# Designing a nanobody against an immunity protein 35 domain

Our target is an immunity protein 35 domain-containing protein from a Pseudonocardiaceae bacterium, or possibly one domain of it: MNLHVLDETLRRLGIPTTLVSLGSGVDSAWCVVPADSGSWEVYWLSQGTTYSHVVLDDEPTACYCLLGKLVYDQVLAGEFELPG

Our starting binder is a nanobody of 125 residues: QVQLQESGGGLVQAGGSLRLSCAASGRTSFVLGFGWFRQAPGKEREFVAAILRKSGSTKYVDSVKGRFTISRDNSKNTVYLEMNSLKPEDTAVYYCGAQVAHADLLTDINLYTYWGQGTQVTVSS

The two are predicted to dock like this:
């Protein structure tokens, strides 16, 4: 898993290109960004504030984290309900 | 990518009722929730009520609990705010907002990406 594979995955899922930014921080998007330390960051960015900000060891982990953030929002919104 | 249009505002006497509507169009499949916010003259826009699109879970500011009800009709991509027992303090422009991330943070205005133009509600004594 890397940014190229993630980009392809998001397109196949029909995720709007405005919802996710790969490689840089963009307002009103989930961002996956390399850090100076060689680590990777995942966050939602709005008006200069980051939300759900995590720092991860490598690119594959950050890519899977982004997919997890998208799925988790669907769970919170009630898209997926598990038997009790 | 998402357009929101509010309607149903107007002038009403204290104790009266109004129903606001917010019609959503465009790429609505990725909208997680809707919120109603209001802005009185000279004040900042403030949270009123929110609803998650799929589950229907709701949240309200304390000052409207028991008087206002938010609901949605997903077949029409429309959100409603039923306002009962209206007070002069409820006078404001009411805005509908749409949230596409962080479905657990319904009250944070910064997490609403799309907005309508607003509808005026005026409550007279």

Let's look at the site, numbering each chain sequentially rather than by an antibody scheme. The target offers an aromatic patch, W30, W44 and Y51, and a helical stretch carrying D73, L76 and A77. The nanobody's third binding loop, CDR3, spans both. CDR2 meets target A77, G78 and E79, while CDR1 reaches from the helix to target P16.

Every structure and binding effect I describe is computed, not measured. Each candidate is built on the best design so far, which I call the reference, and is compared with it.

1. We begin with A101G in CDR3, where the alanine rests against target W30 and W44. The predicted affinity trails that of the reference, so alanine stays. Glycine only grazes target W44 and D73, and CDR1 loses some packing. The missing methyl group probably filled a small space beside the tryptophans, and glycine may also loosen the loop.

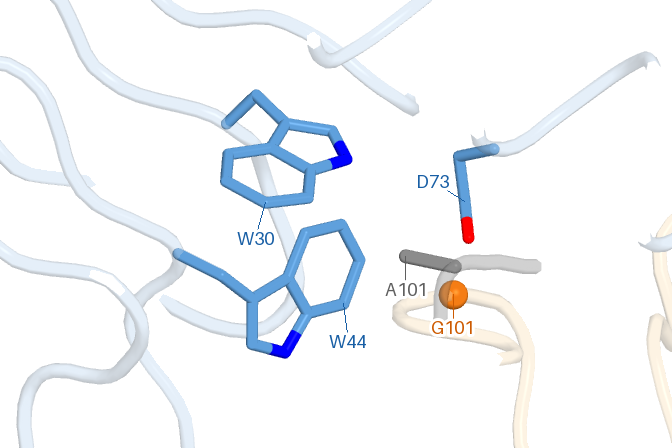
A101G beside target W30, W44 and D73, with the old side chain in gray, the new residue in orange and target residues in blue. Throughout, dashed lines are the polar contacts of just the one model drawn; some don't hold up in repeat predictions, and the text doesn't count them.

2. Next come two CDR3 replacements, A103P and L106I. A103 touches target L76 and A77 and makes a backbone hydrogen bond to D73, while L106 has no stable contact. This variant is predicted to bind better, and it becomes the reference with both changes. Proline gives up the hydrogen bond but packs against all three of those helix residues; I106 stays off the target. The ring may stiffen the loop in a useful shape, though I can't credit either replacement alone.

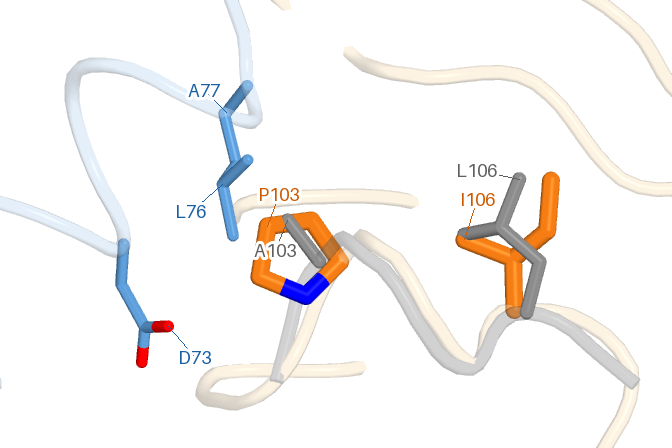
A103P and L106I, shown with target D73, L76 and A77.

3. Further along CDR3, L111V changes a leucine that leans on target Y51. After this replacement, the computed affinity is lower, and we keep leucine. Valine makes no lasting contact, and binder H102 loses its hydrogen bond to target S52, although new packing appears at target L82. Valine seems too short to reach the tyrosine.

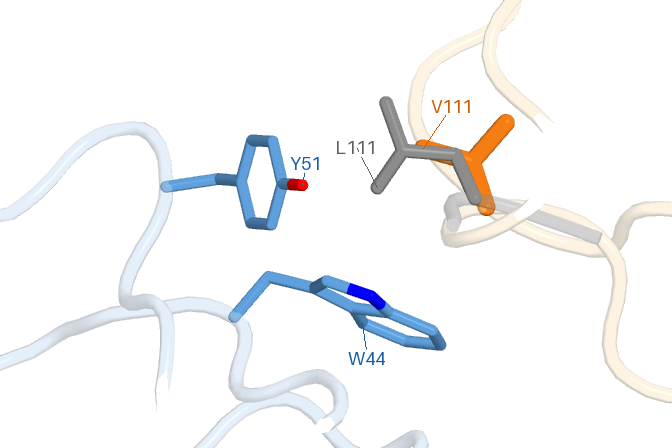
L111V near target W44 and Y51.

4. In CDR2, L52T replaces a leucine that, in this reference, only brushes target L76 and A77. The prediction is that it weakens binding, so the reference stands. Threonine keeps just a faint touch on A77. A smaller, more polar side chain may cover the helix less well, but such light contacts explain little.

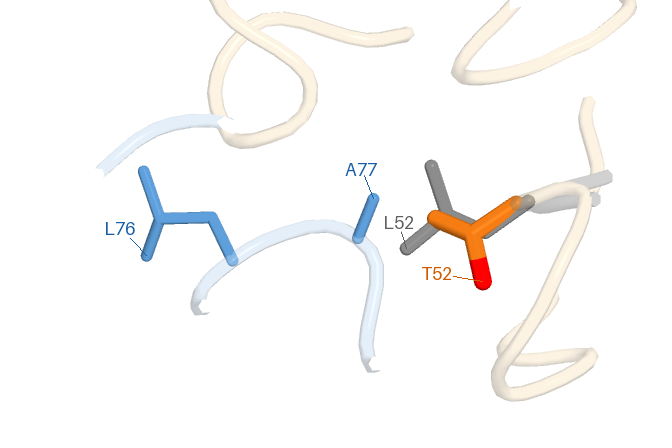
L52T alongside target L76 and A77.

5. Now consider H102L in CDR3. The histidine lies against target W30, W44, Y51 and S52, hydrogen bonding to S52 and, through its backbone, to D73. The modelled outcome is improved engagement, and L102 joins the reference. Leucine gives up S52 but keeps the aromatic contacts and the backbone bond. I infer that this patch suits a nonpolar side chain, which costs less to take out of water than histidine does.

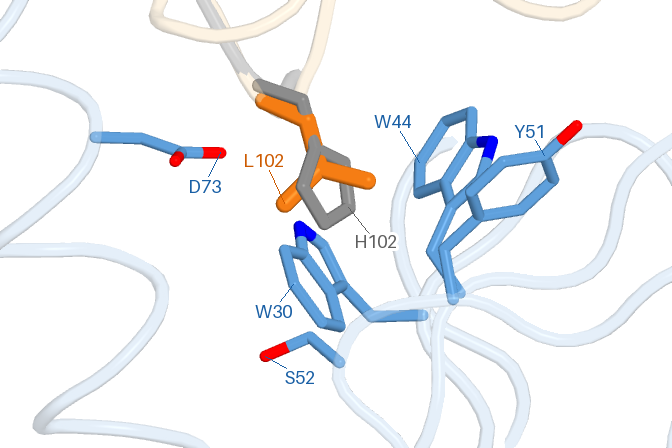
H102L among target W30, W44, Y51, S52 and D73.

6. Next door, P103Y replaces the proline that sits on target D73, L76 and A77. The expected affinity falls below that of the reference, so proline remains. Tyrosine contacts target Y72 and A77 instead. Binder S55 loses its backbone hydrogen bond with target A77, and binder D104 leaves target L76. The large ring may be nudging both loops off the helix.

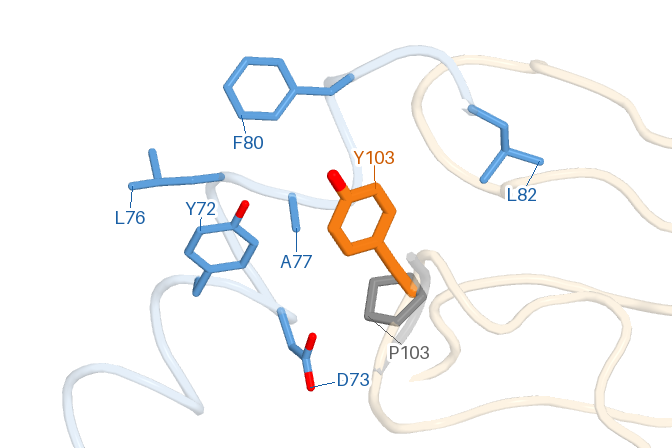
P103Y with surrounding target residues, including Y72, D73, L76 and A77.

7. With A101F, an aromatic ring replaces the methyl group that meets target W30 and W44. This variant is predicted to bind far worse, and we set it aside. No reliable binding pose emerges, so I have no new contacts to describe. Aromatic rings often pack well together, but there is probably no room for another here.

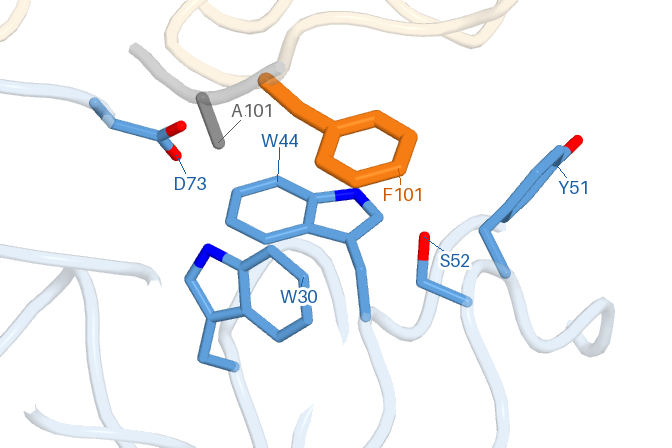
A101F in the vicinity of target W30, W44, Y51 and D73.

8. This candidate combines L102F with P103A. The leucine occupies the target's aromatic patch, and the proline covers target D73, L76 and A77. After both replacements, predicted affinity is much lower, and neither is kept. Phenylalanine retains the aromatic contacts and adds target S52, while alanine trades packing on target D73 for a backbone hydrogen bond. The contacts don't explain so large a loss; crowding at 102, a looser loop at 103, or both could contribute.

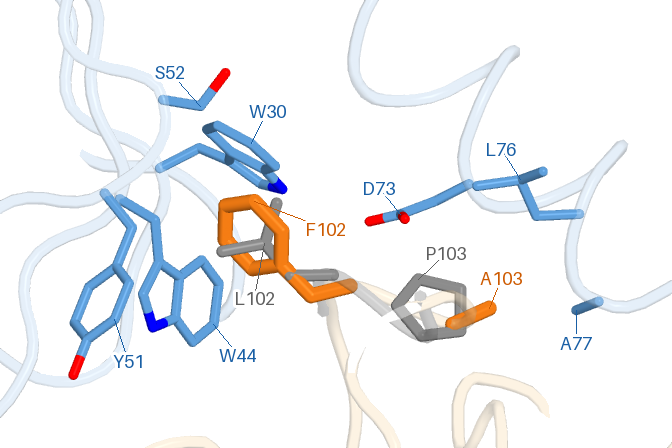
L102F and P103A with target W30, W44, Y51, D73, L76 and A77.

9. Back in CDR2, K54L removes the charge from a residue lying along target G78 and E79. The expectation is that binding stays about the same, so the reference keeps lysine. Leucine touches the same pair, and binder R27 gains a hydrogen bond to the backbone of target G14. The lysine's salt bridge to E79, present in the starting model, appears dispensable.

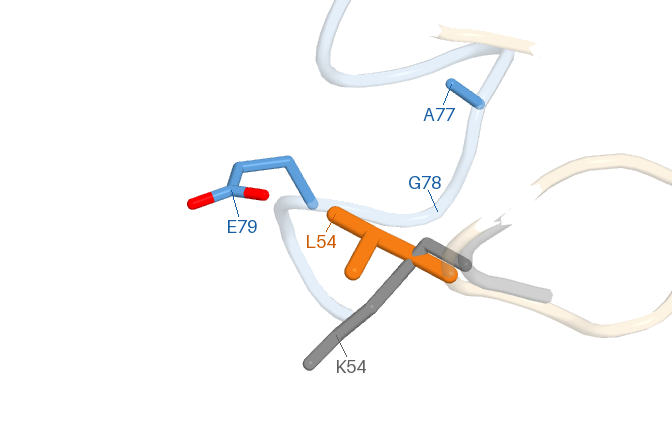
K54L next to target A77, G78 and E79.

10. S55D changes the neighboring serine, whose backbone hydrogen bonds to the backbone of target A77. The computed outcome is a large loss of engagement, and serine stays. Aspartate finds no stable partner. Binder K54 leaves target G78 and E79, and binder P103 leaves target L76, despite some gains in CDR1 and CDR3. A negative charge is plausibly unwelcome near the carbonyl oxygens at the helix end and the acidic E79.

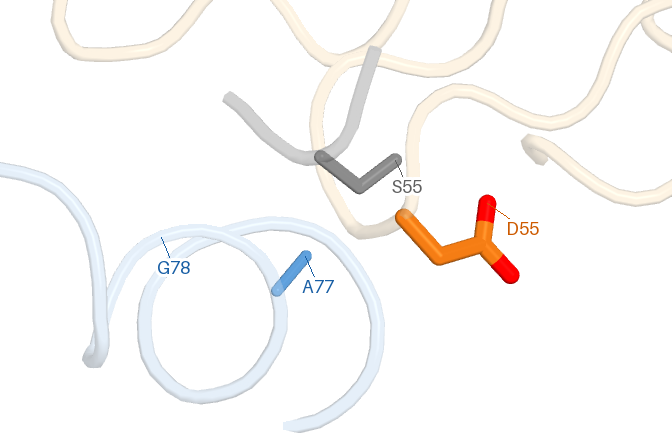
S55D shown with target A77 and G78.

11. In CDR1, G33A adds a methyl group to a residue with no consistent target contact. The predicted affinity exceeds that of the reference, and we carry A33 forward. Alanine doesn't engage the target either, but binder L52 now settles against target A77. The effect looks indirect: alanine may restrict the backbone or improve packing within the nanobody.

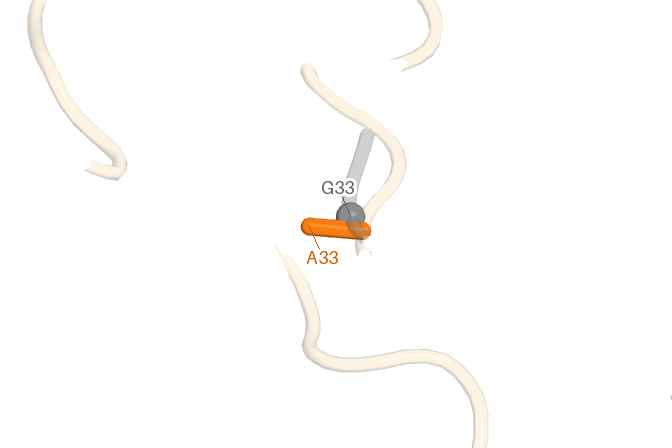
G33A, with no target residue close enough to be drawn.

12. A101P puts proline in place of the alanine touching target W30 and W44. For this variant, the modelled interface binds worse, so we retain alanine. Proline still meets both tryptophans, but neighboring binder L102 loses contact with W44. The ring's bulk or its backbone constraint may shift that leucine out of position.

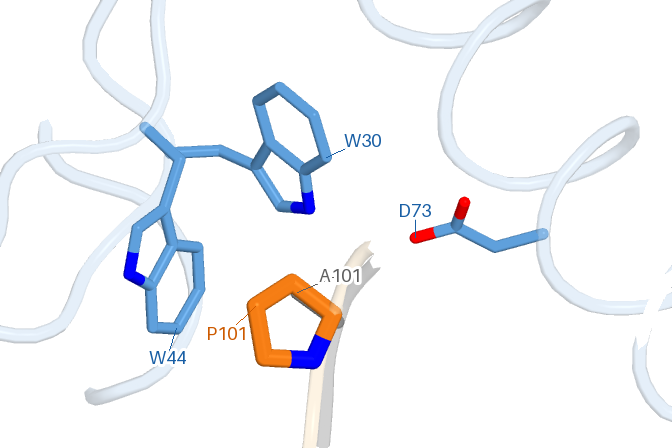
A101P beside target W30, W44 and D73.

13. L111I swaps the leucine on target Y51 for its isomer. After this replacement, the expected affinity is lower, and the reference is unchanged. Isoleucine still reaches Y51, while binder K54 loses its salt bridge to target E79, which alone is an unconvincing explanation. Both isoleucine and valine branch close to the backbone, so shape may matter here as well as reach.

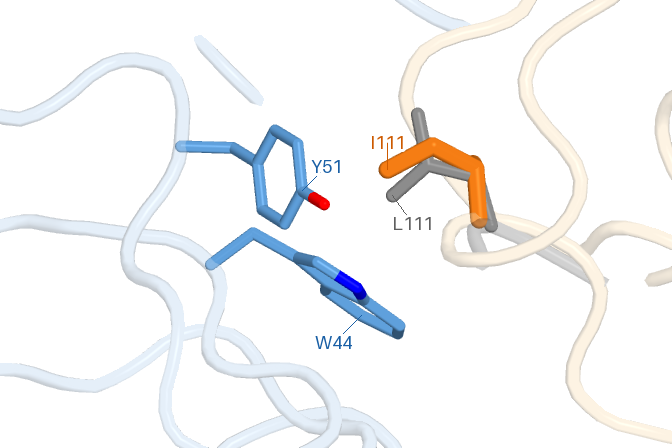
L111I near target W44 and Y51.

14. Now we pair F30Y in CDR1 with L52F in CDR2. Binder F30 covers target G14, I15 and P16, and binder L52 rests on target A77. The prediction is that the pair weakens binding, so both are dropped. Tyrosine keeps I15 and P16 but loses G14. F52 still touches A77, yet binder S55 loses its backbone bond there. Extra bulk at either position could disturb the fit.

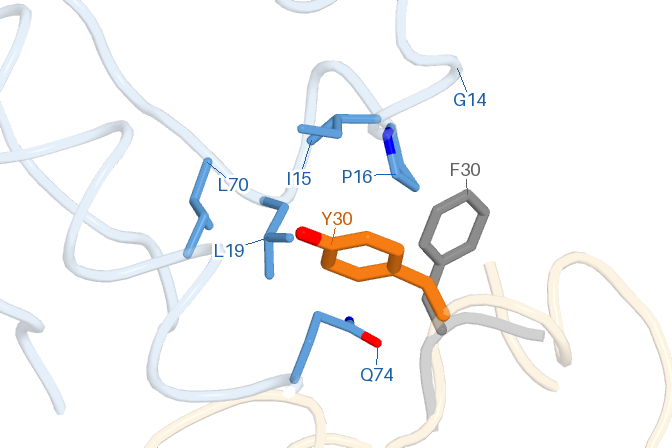
F30Y with target residues including G14, I15 and P16.

15. P103R and N110Q arrive together in CDR3. Proline packs against target D73, L76 and A77; asparagine hydrogen bonds to target Q47 and has a backbone bond to S46. The predicted outcome is a large loss, and we keep neither. Arginine bonds to target Y72 and retains D73, while glutamine keeps S46 and switches from Q47 to Y51. Binder L32, L52 and S55 all lose their hold on target A77. That disruption probably outweighs the new hydrogen bonds, though I can't assign it to one replacement.

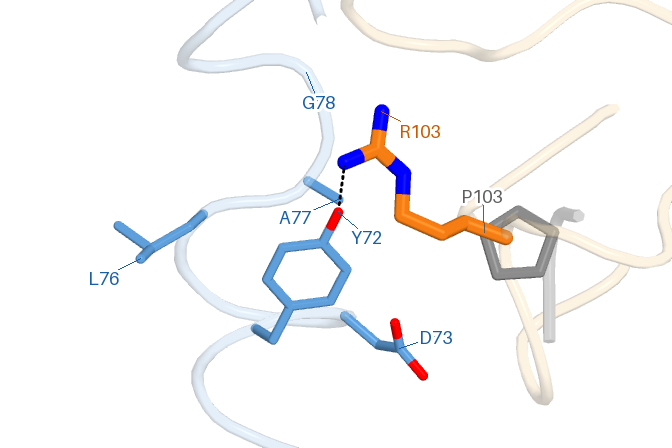
P103R with target Y72, D73, L76, A77 and G78.

16. Near the end of CDR3, T113M lengthens a residue that only skims target S28 and W44. The computed affinity trails that of the reference, so threonine stays. Methionine actually packs against both residues, so the contacts don't account for the loss. Perhaps ordering a flexible side chain costs more than this packing returns.

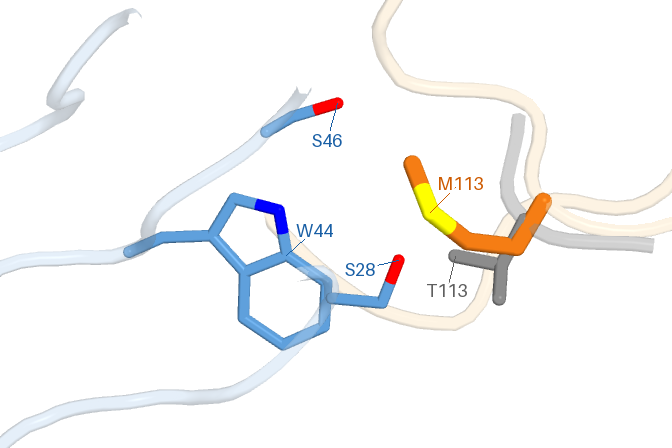
T113M alongside target S28, W44 and S46.

17. This candidate joins L32V in CDR1 with T113Y. Leucine presses on target D73 and A77, and threonine lightly touches target S28 and W44. The variant is predicted to bind far worse and is not adopted. Valine reaches only A77, and tyrosine only S28. Binder P103 also loses target A77, and binder K54 loses its salt bridge. Thinner coverage of the helix, added bulk at 113, or both may be responsible.

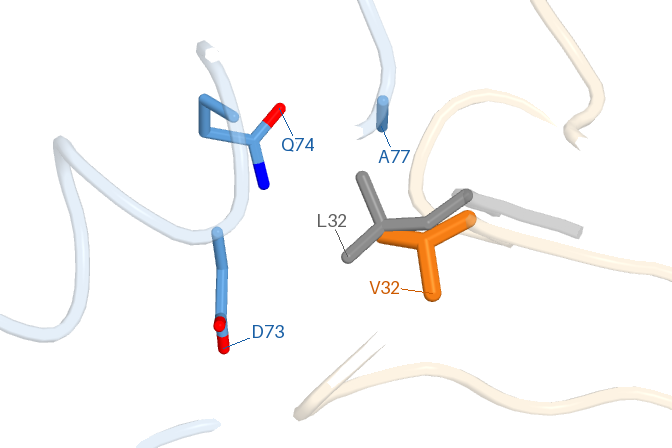
L32V beside target D73, Q74 and A77.

18. A101W places a tryptophan where alanine meets the target's own W30 and W44. After this replacement, modelled affinity is much lower, and the reference holds. As with phenylalanine, the binder can't be placed with any certainty. That fits the idea of a space too tight for a large ring.

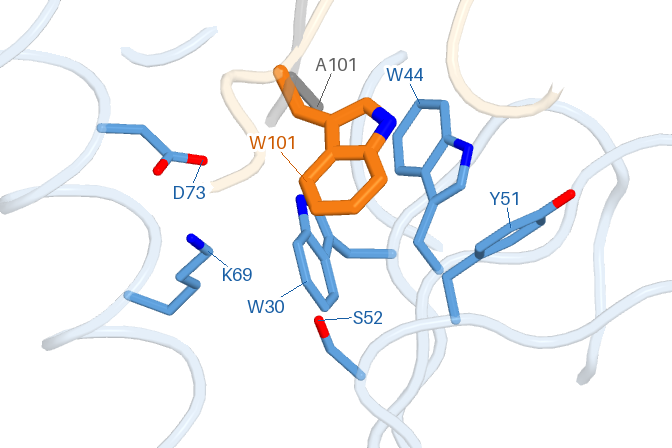
A101W with target residues including W30, W44, K69 and D73.

19. Here A101S and L102R make two adjacent positions polar. Both old side chains touch target W30 and W44, and leucine also reaches Y51. The expectation is that the pair greatly weakens binding, so neither is carried forward. Serine hydrogen bonds to target W30 and D73. Arginine bonds to target S52 but loses W44 and Y51, and binder S55 loses its bond to target A77. The new bonds probably fail to repay the cost of burying polar groups, though the two effects can't be separated.

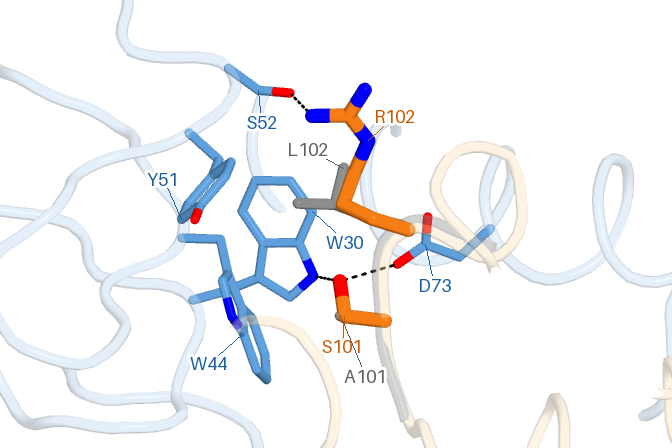
A101S and L102R among target W30, W44, Y51, S52 and D73.

The best design overall is therefore candidate 11, which carries G33A, H102L, A103P and L106I. It is predicted to bind far better than the starting nanobody, and its interface is modelled with confidence.

Here is its sequence: QVQLQESGGGLVQAGGSLRLSCAASGRTSFVLAFGWFRQAPGKEREFVAAILRKSGSTKYVDSVKGRFTISRDNSKNTVYLEMNSLKPEDTAVYYCGAQVALPDLITDINLYTYWGQGTQVTVSS

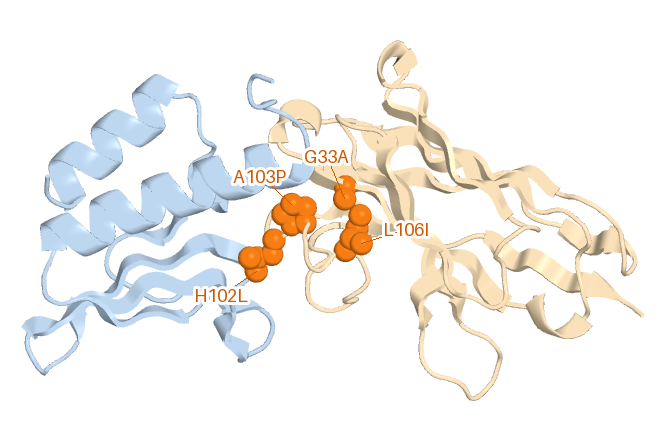
The whole final complex, with the target in pale blue, the binder in pale orange and the side chains that differ from the start as orange spheres.

So what does this target want from a binder? At its aromatic patch, W30, W44 and Y51, the predictions favor closely fitted nonpolar side chains. Binder position 101 does best with alanine, ahead of glycine and proline and far ahead of large aromatic rings. Position 102 favors leucine over histidine, even at the cost of a hydrogen bond, and position 111 favors leucine over valine or isoleucine. Binder V100 and L105 add packing nearby, and N110 supplies hydrogen bonds to target S46 and Q47.

Around target D73, L76 and A77, the predictions favor leucines at binder positions 32 and 52, a compact proline at 103, and serine at 55 with its backbone bond to A77 intact. Binder F30 covers the target loop from G14 to P16. Remember that 30, 32 and 110 were only changed in pairs, and that proline's gain came together with L106I. Alanine at binder position 33 seems to help from behind the interface, while 54 accepts either lysine or leucine.

The predictions argue against bulk at binder positions 101, 103 and 113, a negative charge at 55, and a polar pair at 101 and 102. They favor a snug fit on both the aromatic patch and the helix over extra contacts that disturb either one.